# Residue replacements in a minibinder against a PIN domain protein

The target was a PIN domain-containing protein from Sphaerotilaceae: MKAPTNDAVDVILDTNVVLDWLVFRHASGLAIGEAIEAGRLRWIVSPAMQEELTDVLGRLLHLPTLMRWAERHAPASQEVARLAQPVAAPAALPYPERLRCTDPDDQCFIDLAVSRRTPWLITRDHALRRLARRARAFGVAVVTPEGWAAAQDTAA

The starting binder had 71 residues and three helices: GLYDLLERGDSILTRLEAAPDRATALALLREALAVFEEADRRYPGAAILRDPDSPWGDQKRRVEERVRANR

Computed backbone of the complex, before any changes:
Amino acid sequence: MKAPTNDAVDVILDTNVVLDWLVFRHASGLAIGEAIEAGRLRWIVSPAMQEELTDVLGRLLHLPTLMRWAERHAPASQEVARLAQPVAAPAALPYPERLRCTDPDDQCFIDLAVSRRTPWLITRDHALRRLARRARAFGVAVVTPEGWAAAQDTAA
Amino acid sequence: GLYDLLERGDSILTRLEAAPDRATALALLREALAVFEEADRRYPGAAILRDPDSPWGDQKRRVEERVRANR
């Protein structure tokens, strides 16, 4: 429809939320995707996040649990290429600015969010959600897809 | 991440199908259950875990029942 506006709000999505949107077509993921398509959200990705997403999308082609969605690999990959906004890997954050995630696989999401003071990090991951209070010191709201949606209703 | 846990679960279930005896099969069932429970705990609400048509969700239910029945 329209190109993203200068008023677009940056968002970081963990990999599970991206897959809920692009692969599983879950309602909560689709709502976030609609906001990205409309230019209300700007979906930013670092190189580490892109690498993880590429790896997980590739598993749709051979991991037995995911083979039901194998036909979604190419469409989802095309949407990632079209809609994701690549950004530079964040500089190393010194203590106490670096918020440590207990799951090292998810550290890249909170590092990017804090480094860029990204308003939204949308995730269901408990290890990331535990950082929500401390992340607010950097202007970052760590929320579920439903929490993001609820905040949109009150902002109107 | 979640998909690493899914891969581990699939590997365990494959080994379960080839288990040579009941004791080995029960150990693998408990191992698979632990992986499923970790995924639920770490990633609540993920569609792959909640989709009723997901092989993962169906296998998790079956494993839970078999573990419960055998204690």
């Amino acid at each position: 429809m329209k190109a993203p506006t200068n008023d677009a709000v940056d968002v970081i999505l963990d990999t599970n939320v991206v897959l809920d949107w692009l692969v599983f077509r879950h309602a909560s993921g689709l709502a976030i995707g609609e906001a990205i398509e409309a230019g209300r959200l700007r979906w930013i990705v670092s190189p580490a996040m892109q690498e993880e997403l590429t790896d997980v999308l590739g598993r749709l082609l051979h991991l037995p649990t995911l083979m039901r969605w194998a036909e979604r690999h190419a469409p989802a990959s095309q949407e990632v290429a079209r809609l994701a906004q690549p950004v530079a890997a964040p500089a190393a954050l010194p203590y106490p600015e670096r918020l440590r995630c207990t799951d090292p696989d998810d550290q890249c999401f909170i590092d990017l969010a804090v480094s860029r003071r990204t308003p939204w990090l949308i995730t269901r991951d408990h290890a990331l959600r535990r950082l929500a209070r401390r992340a607010r010191a950097f202007g970052v709201a760590v929320v579920t897809p439903e929490g993001w949606a609820a905040a949109q209703d009150t902002a109107a | 991440g979640l998909y690493d846990l899914l891969e581990r679960g699939d590997s365990i279930l494959t080994r379960l199908e080839a288990a040579p005896d009941r004791a080995t099969a029960l150990a693998l069932l408990r191992e698979a259950l632990a992986v499923f429970e970790e995924a639920d705990r770490r990633y609540p609400g993920a569609a792959i875990l909640r989709d009723p048509d997901s092989p993962w969700g169906d296998q998790k239910r079956r494993v839970e029942e078999r573990v419960r029945a055998n204690r």

The target site combined hydrophobic residues (Leu19, Phe24, Val56, Leu63, Leu66, Trp69) with acidic ones (Asp20, Asp103, Asp105, Asp106, Asp125) and basic ones (Arg59, Arg68, Arg124). All structures and binding effects here were computed, and none was tested experimentally.

Each candidate was made from the current lead, the best design so far, and compared with it.

## Y3D

Aspartate replaced Tyr3 in binder helix 1, whose contacts were unknown because the starting design could not be placed reliably on the target. The candidate was predicted to bind worse. Its placement was also uncertain, leaving the result unexplained.

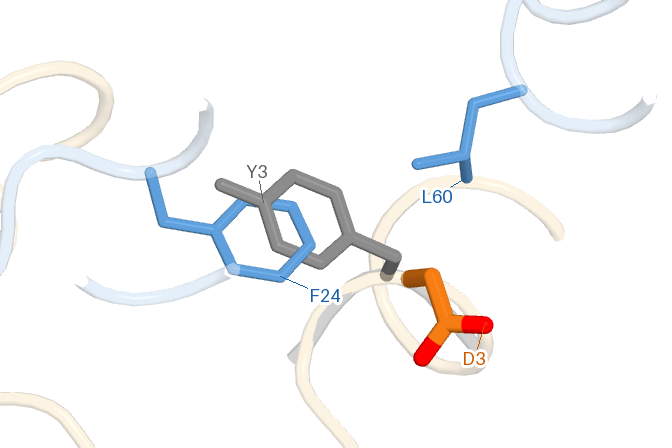
Y3D near target Phe24 and Leu60, with the old binder laid onto the new pose (old side chain gray, new orange, target residues blue). These views use one predicted model apiece and draw its polar contacts as dashes; some don't hold up in repeat predictions, and the text doesn't count them.

## L6F

Leu6, also in helix 1 and without assignable contacts, became phenylalanine. This candidate came out behind in the prediction. No dependable binding mode emerged, and the starting design remained the current lead.

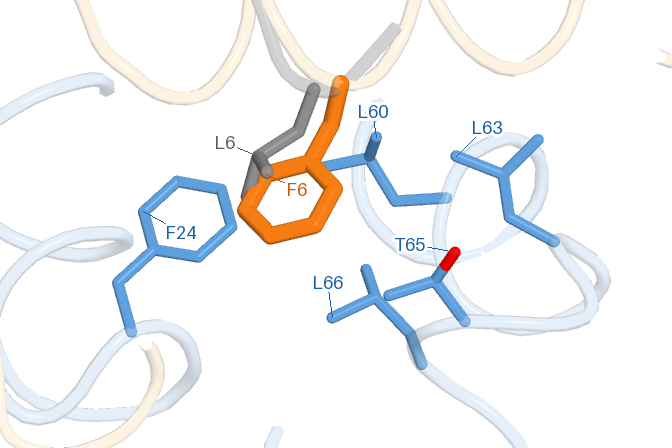
L6F near target Phe24, Leu63 and Leu66, with the old binder laid onto the new pose.

## L29A + D53R + V67I

Leu29 in helix 2 became alanine, loop residue Asp53 arginine, and Val67 in helix 3 isoleucine; none had known contacts. The candidate was predicted to bind far more tightly and became the current lead. In the now well-defined complex, Arg53 hydrogen-bonded to the backbone of target Phe24 and, through its own backbone, to target Arg68. Ala29 and Ile67 made no consistent contact. Arg53 was thus a plausible contributor, but its effect was not isolated.

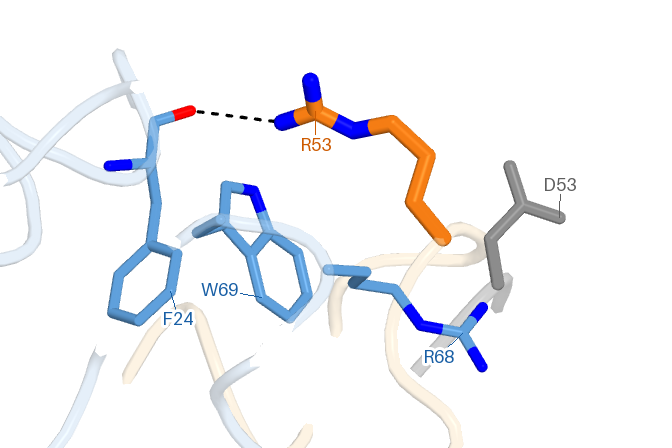
D53R with target Phe24, Arg68 and Trp69.

## G45Y + A47R + W56T

Loop residues Gly45 and Ala47 became tyrosine and arginine, and Trp56 in helix 3 became threonine. The Gly45 and Ala47 backbones had hydrogen-bonded to target Arg124 and Asp20, respectively. Ala47 had also nestled against target Asp20, Phe24 and His26, while Trp56 grazed target Thr65. Predicted binding was far weaker, and the binder lost its defined placement. Bulky side chains may have crowded the loop, though no single replacement could be blamed.

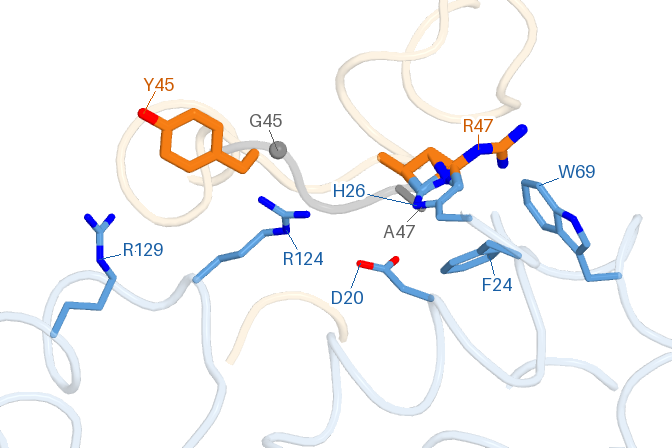
A47R and G45Y with target Asp20, Phe24, His26 and Arg124.

## Y43I

Isoleucine replaced loop residue Tyr43, which had hydrogen-bonded to target Asp103 and rested against Asp125. The candidate was predicted to bind more weakly. Ile43 touched target Asn16 and Asp125, but binder Tyr3, Leu6 and Ala47 each lost some packing. Without a hydroxyl, isoleucine probably suited this acidic patch less well.

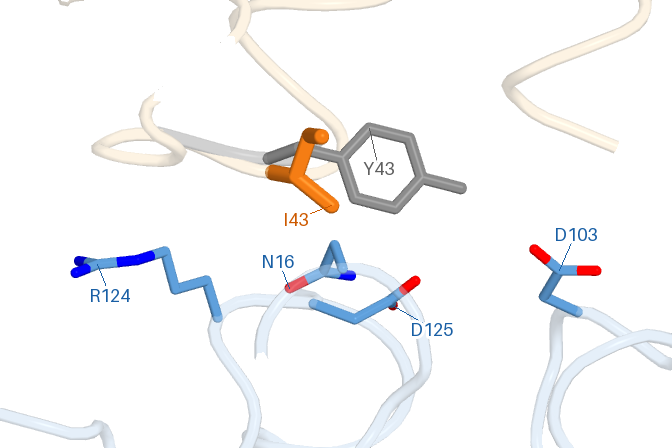
Y43I with target Asn16, Asp103 and Asp125.

## G45D

Gly45, whose backbone bonded to target Arg124, became aspartate. The prediction put this candidate behind. Asp45 lay against Arg124 and formed a salt bridge with target Arg129, but backbone hydrogen bonds from binder positions 42, 45 and 47 disappeared. The new charge pair apparently could not repay the disturbance to the loop.

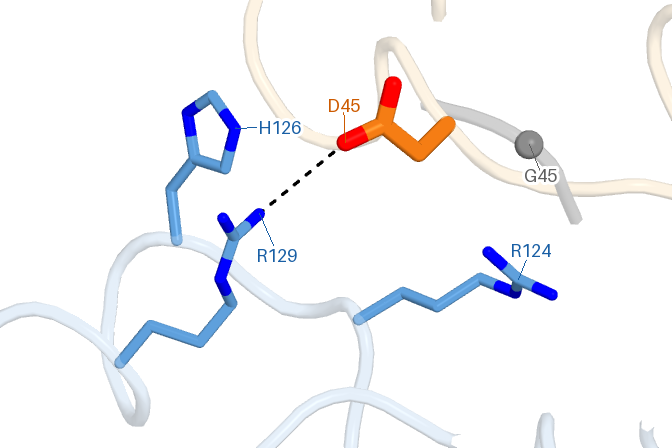
G45D with target Arg124, His126 and Arg129.

## G1S

Serine replaced the N-terminal Gly1, whose backbone had hydrogen-bonded to target Asp105. The candidate was predicted to bind far worse. It could not be placed with confidence, so the structural cause remained unclear.

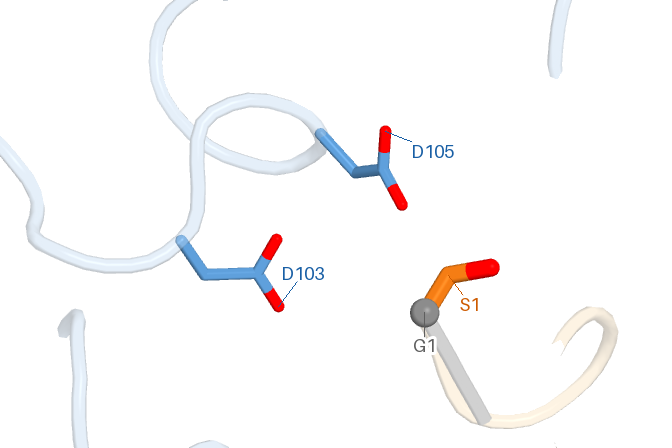
G1S near target Asp103 and Asp105, with the variant laid onto the earlier design's pose.

## Y3I

Tyr3 became isoleucine. In the current lead it lay against target Asn16, Leu19, Val56 and Leu66, with its backbone bonded to Arg59. Weaker binding was predicted. Ile3 touched target Val56, Arg59 and Leu60, and binder Arg53 lost its bond to target Phe24. The shorter, branched side chain probably could not span the surface covered by the ring.

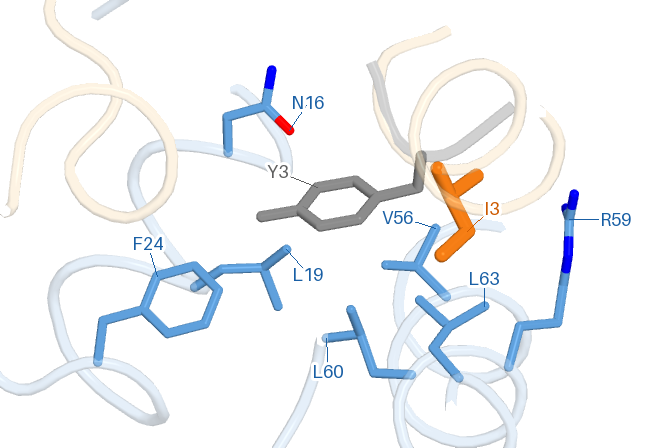
Y3I with target Asn16, Leu19, Val56, Arg59 and Leu60.

## L2Y

Leu2 in helix 1, which touched target Asn16, became tyrosine. This candidate came out behind in the prediction. Tyr2 kept that contact, and binder Leu13 and Tyr43 gained packing, but Tyr3 lost its interactions with target Asn16, Arg59 and Leu66. The added ring may have displaced its neighbor.

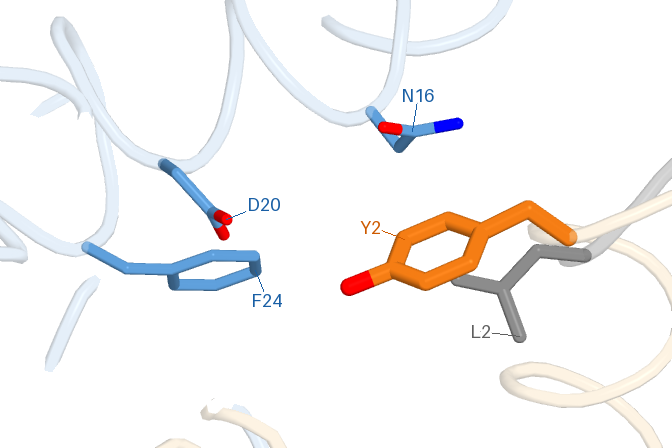
L2Y with target Asn16, Asp20 and Phe24.

## W56Y

Tyrosine replaced Trp56, the helix 3 residue that only brushed target Thr65. The candidate was predicted to bind better and became the current lead. Tyr56 had no persistent target contact. However, binder Arg42 gained packing with target Asp103 and salt bridges with Asp106 and Asp125, while binder Leu6 left target Leu66. The benefit was probably indirect, perhaps through a shift in how the binder sat.

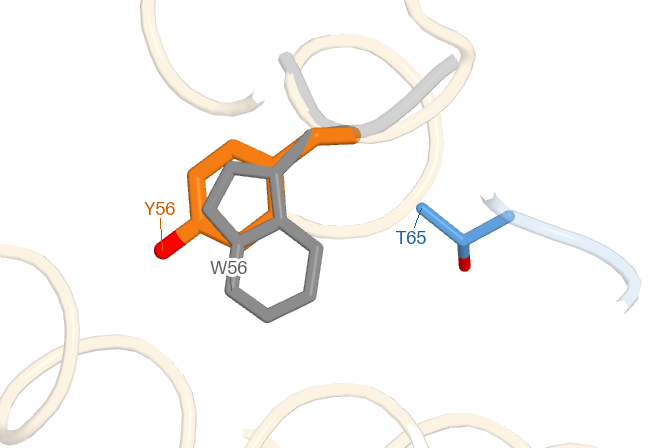
W56Y with target Thr65.

## S11D

Ser11 in helix 1, which had no regular target contact, became aspartate. Predicted binding was essentially unchanged, and the replacement was not kept. Although binder Pro55 gained contact with target Arg68, Asp11 stayed clear of the target, which probably explained the tolerance.

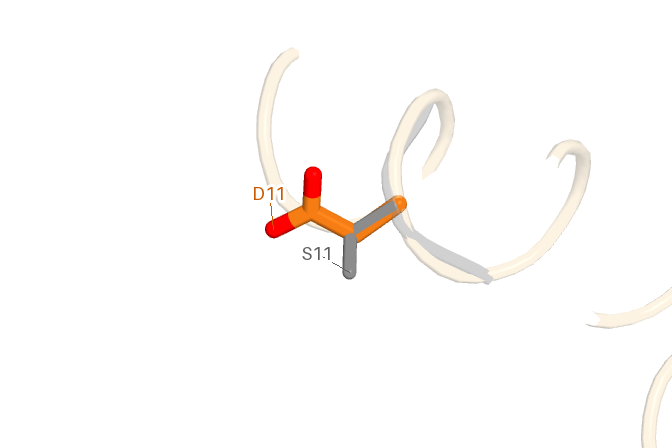
S11D, with no target residue near enough to draw.

## D4N + D10E + I48L

In helix 1, Asp4 became asparagine and Asp10 glutamate; loop residue Ile48 became leucine. Asp4 had formed a salt bridge with target Arg59, close to the like-charged Asp105. Asp10 had touched target Leu63 and Pro64 and hydrogen-bonded to Thr65, while Ile48 sat among target Phe24, Thr65, Leu66 and Trp69.

The combination was predicted to bind worse. Glu10 and Leu48 kept those partners, but Asn4 offered Arg59 only a hydrogen bond, and binder Ala47 lost its bond to target Asp20. Either loss may have mattered; the replacements were not tested separately.

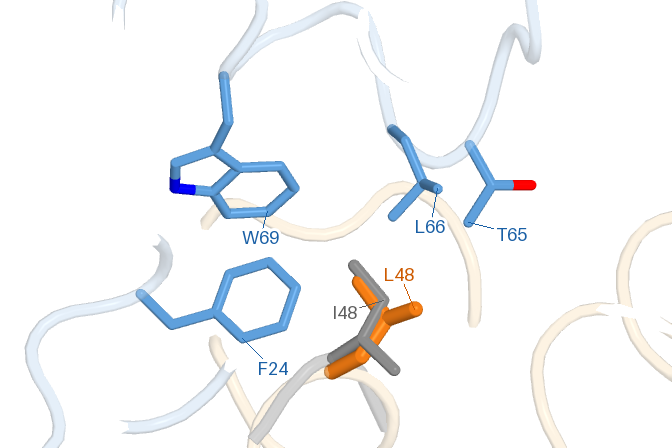
I48L with target Phe24, Thr65, Leu66 and Trp69.

## P55K

Lysine replaced Pro55 in helix 3, which had rested on target Thr65. The candidate fell far behind in the prediction. Lys55 found no lasting partner, and binder Tyr3, Arg42 and Gly45 lost interactions with target Asn16, Asp106 and Arg124, respectively. Proline's rigid ring may have helped position the wider interface.

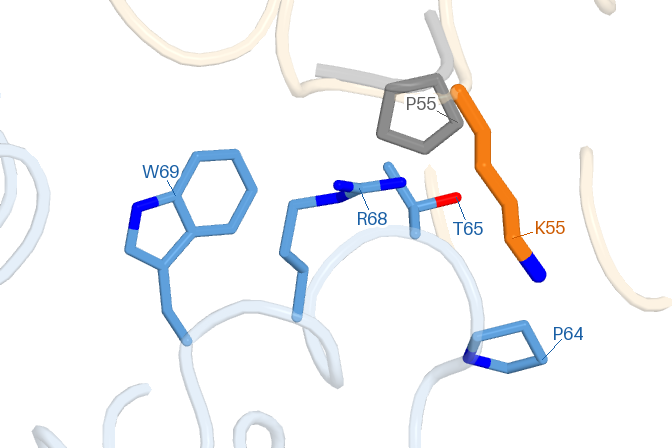
P55K with target Pro64, Thr65, Arg68 and Trp69.

## Y3Q + R42K + A47S

Tyr3 became glutamine, Arg42 in helix 2 lysine, and Ala47 serine. Tyr3 had covered the patch around target Leu19, and Ala47 the one around Phe24. Arg42 had formed salt bridges with target Asp103, Asp106 and Asp125 and a backbone-to-backbone bond with His126. Far weaker binding was predicted, with no reliable placement. Losing nonpolar packing, arginine's broad guanidinium group, or both could have been responsible.

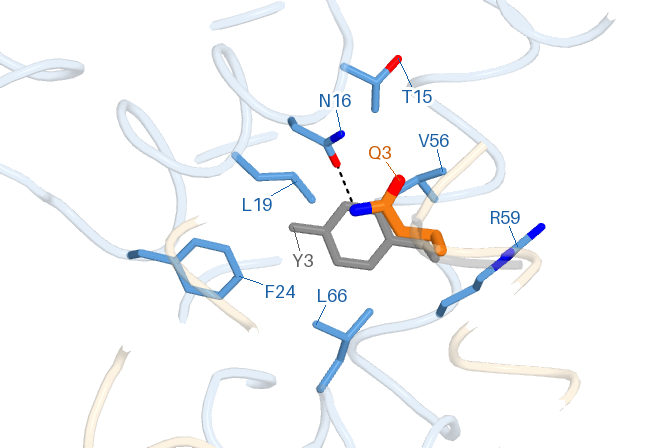
Y3Q with target Asn16, Leu19, Val56 and Leu66.

## Y3L

Leucine replaced Tyr3, which had spanned target Asn16, Leu19, Val56 and Leu66. This candidate was predicted to bind far more weakly. Leu3 reached only target Val56 and Arg59. As with isoleucine, hydrophobicity alone seemed insufficient without the ring's reach.

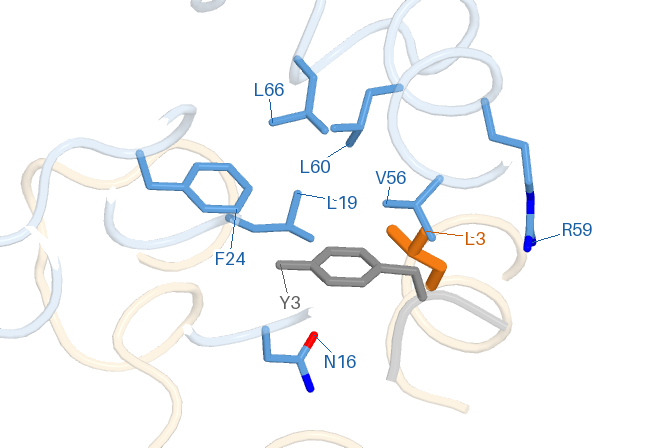
Y3L with target Asn16, Leu19, Val56, Arg59 and Leu66.

## D10Y + G45D + R53Q

Asp10, bonded to target Thr65, became tyrosine, and Gly45, bonded to target Arg124, became aspartate. Glutamine replaced Arg53, which had engaged target Phe24, Arg68 and Trp69. The candidate came out far behind in the prediction. Tyr10 touched only target Pro64, Asp45 grazed Arg124, and Gln53 kept only the backbone bond to Arg68. Binder Arg42 also lost its bridges to target Asp106 and Asp125. These polar losses probably added up, though each replacement's share was unknown.

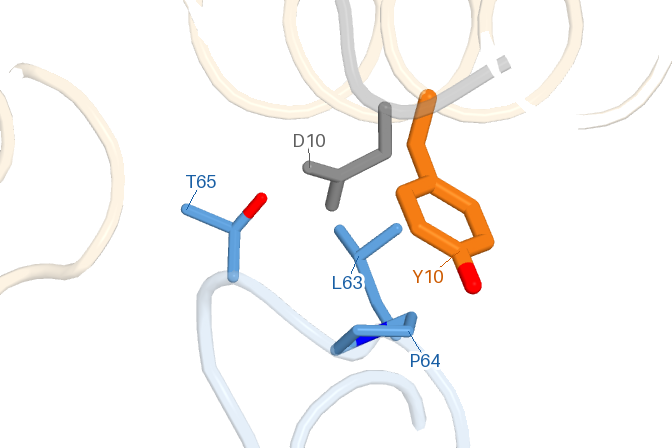
D10Y with target Leu63, Pro64 and Thr65.

## G45S

Serine replaced Gly45, the backbone partner of target Arg124. Predicted binding was far worse. Ser45 touched Arg124 without the hydrogen bond, and binder Arg42 again lost its bridges to target Asp106 and Asp125. Together with G45D, this suggested that the loop needed glycine's small size or backbone freedom.

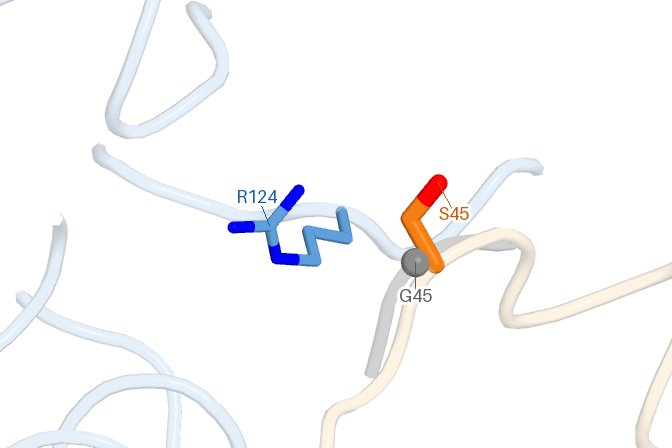
G45S with target Arg124.

## R50E

Loop residue Arg50, which had sat near the likewise positive target Arg124, became glutamate. The candidate was predicted to bind more tightly and became the current lead. Glu50 formed no stable target contact, so relief of charge repulsion was the likely reason.

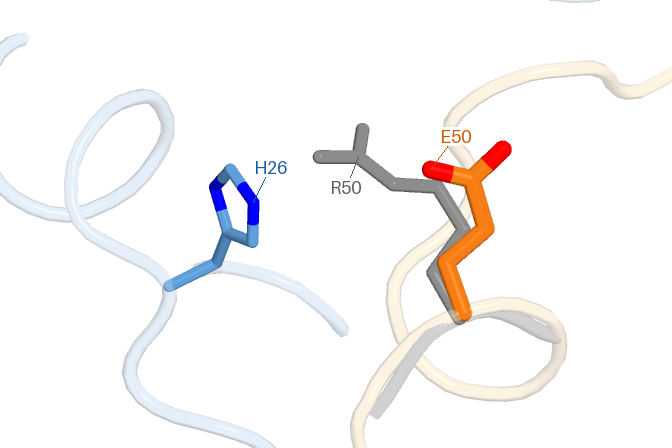
R50E with target His26.

## P44Q

Glutamine replaced loop residue Pro44, which had leaned on target His126. The candidate came out about level in the prediction and was not carried forward. Gln44 only skimmed target Arg124, suggesting that the proline's contact was dispensable.

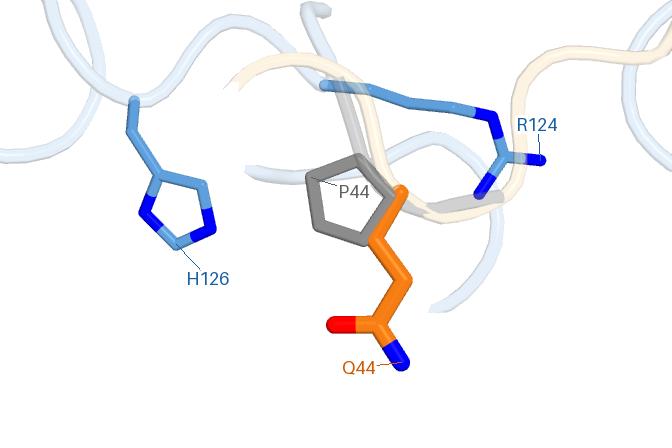
P44Q with target Arg124 and His126.

## L29A + R50E + D53R + W56Y + V67I

The best design overall carried these replacements. It had a confidently modeled interface and was predicted to bind far better than the start.

Its sequence was: GLYDLLERGDSILTRLEAAPDRATALALAREALAVFEEADRRYPGAAILEDPRSPYGDQKRRVEERIRANR

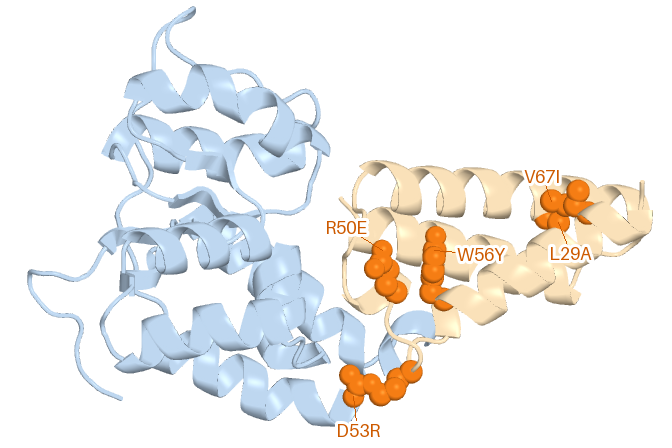
The final complex, with the target pale blue, the binder pale orange and side chains that differ from the start as orange spheres.

## What this target wants from a binder

In binder helix 1, the predictions favored tyrosine at position 3, reaching across target Asn16, Leu19, Val56 and Leu66, with leucine beside it at position 2. Binder Asp4 and Glu7 paired with target Arg59, and binder Asp10 bonded to target Thr65, although these acids were never varied alone.

Further along the binder, the favored arrangement placed Arg42 in the target's aspartate cluster, followed by Tyr43 and a close-fitting loop in which Gly45 and Ala47 made backbone hydrogen bonds. Nonpolar Ile48 and rigid Pro55 covered the surface around target Thr65 and Trp69, while binder Arg53 reached the backbone of target Phe24. At the margins, the predictions preferred tyrosine to tryptophan at position 56 and glutamate to arginine at position 50.

They disfavored aliphatic replacements for Tyr3 or Tyr43, every side chain tried at position 45, and lysine at position 55. New contacts generally did not improve predicted binding when they came at the cost of existing backbone hydrogen bonds.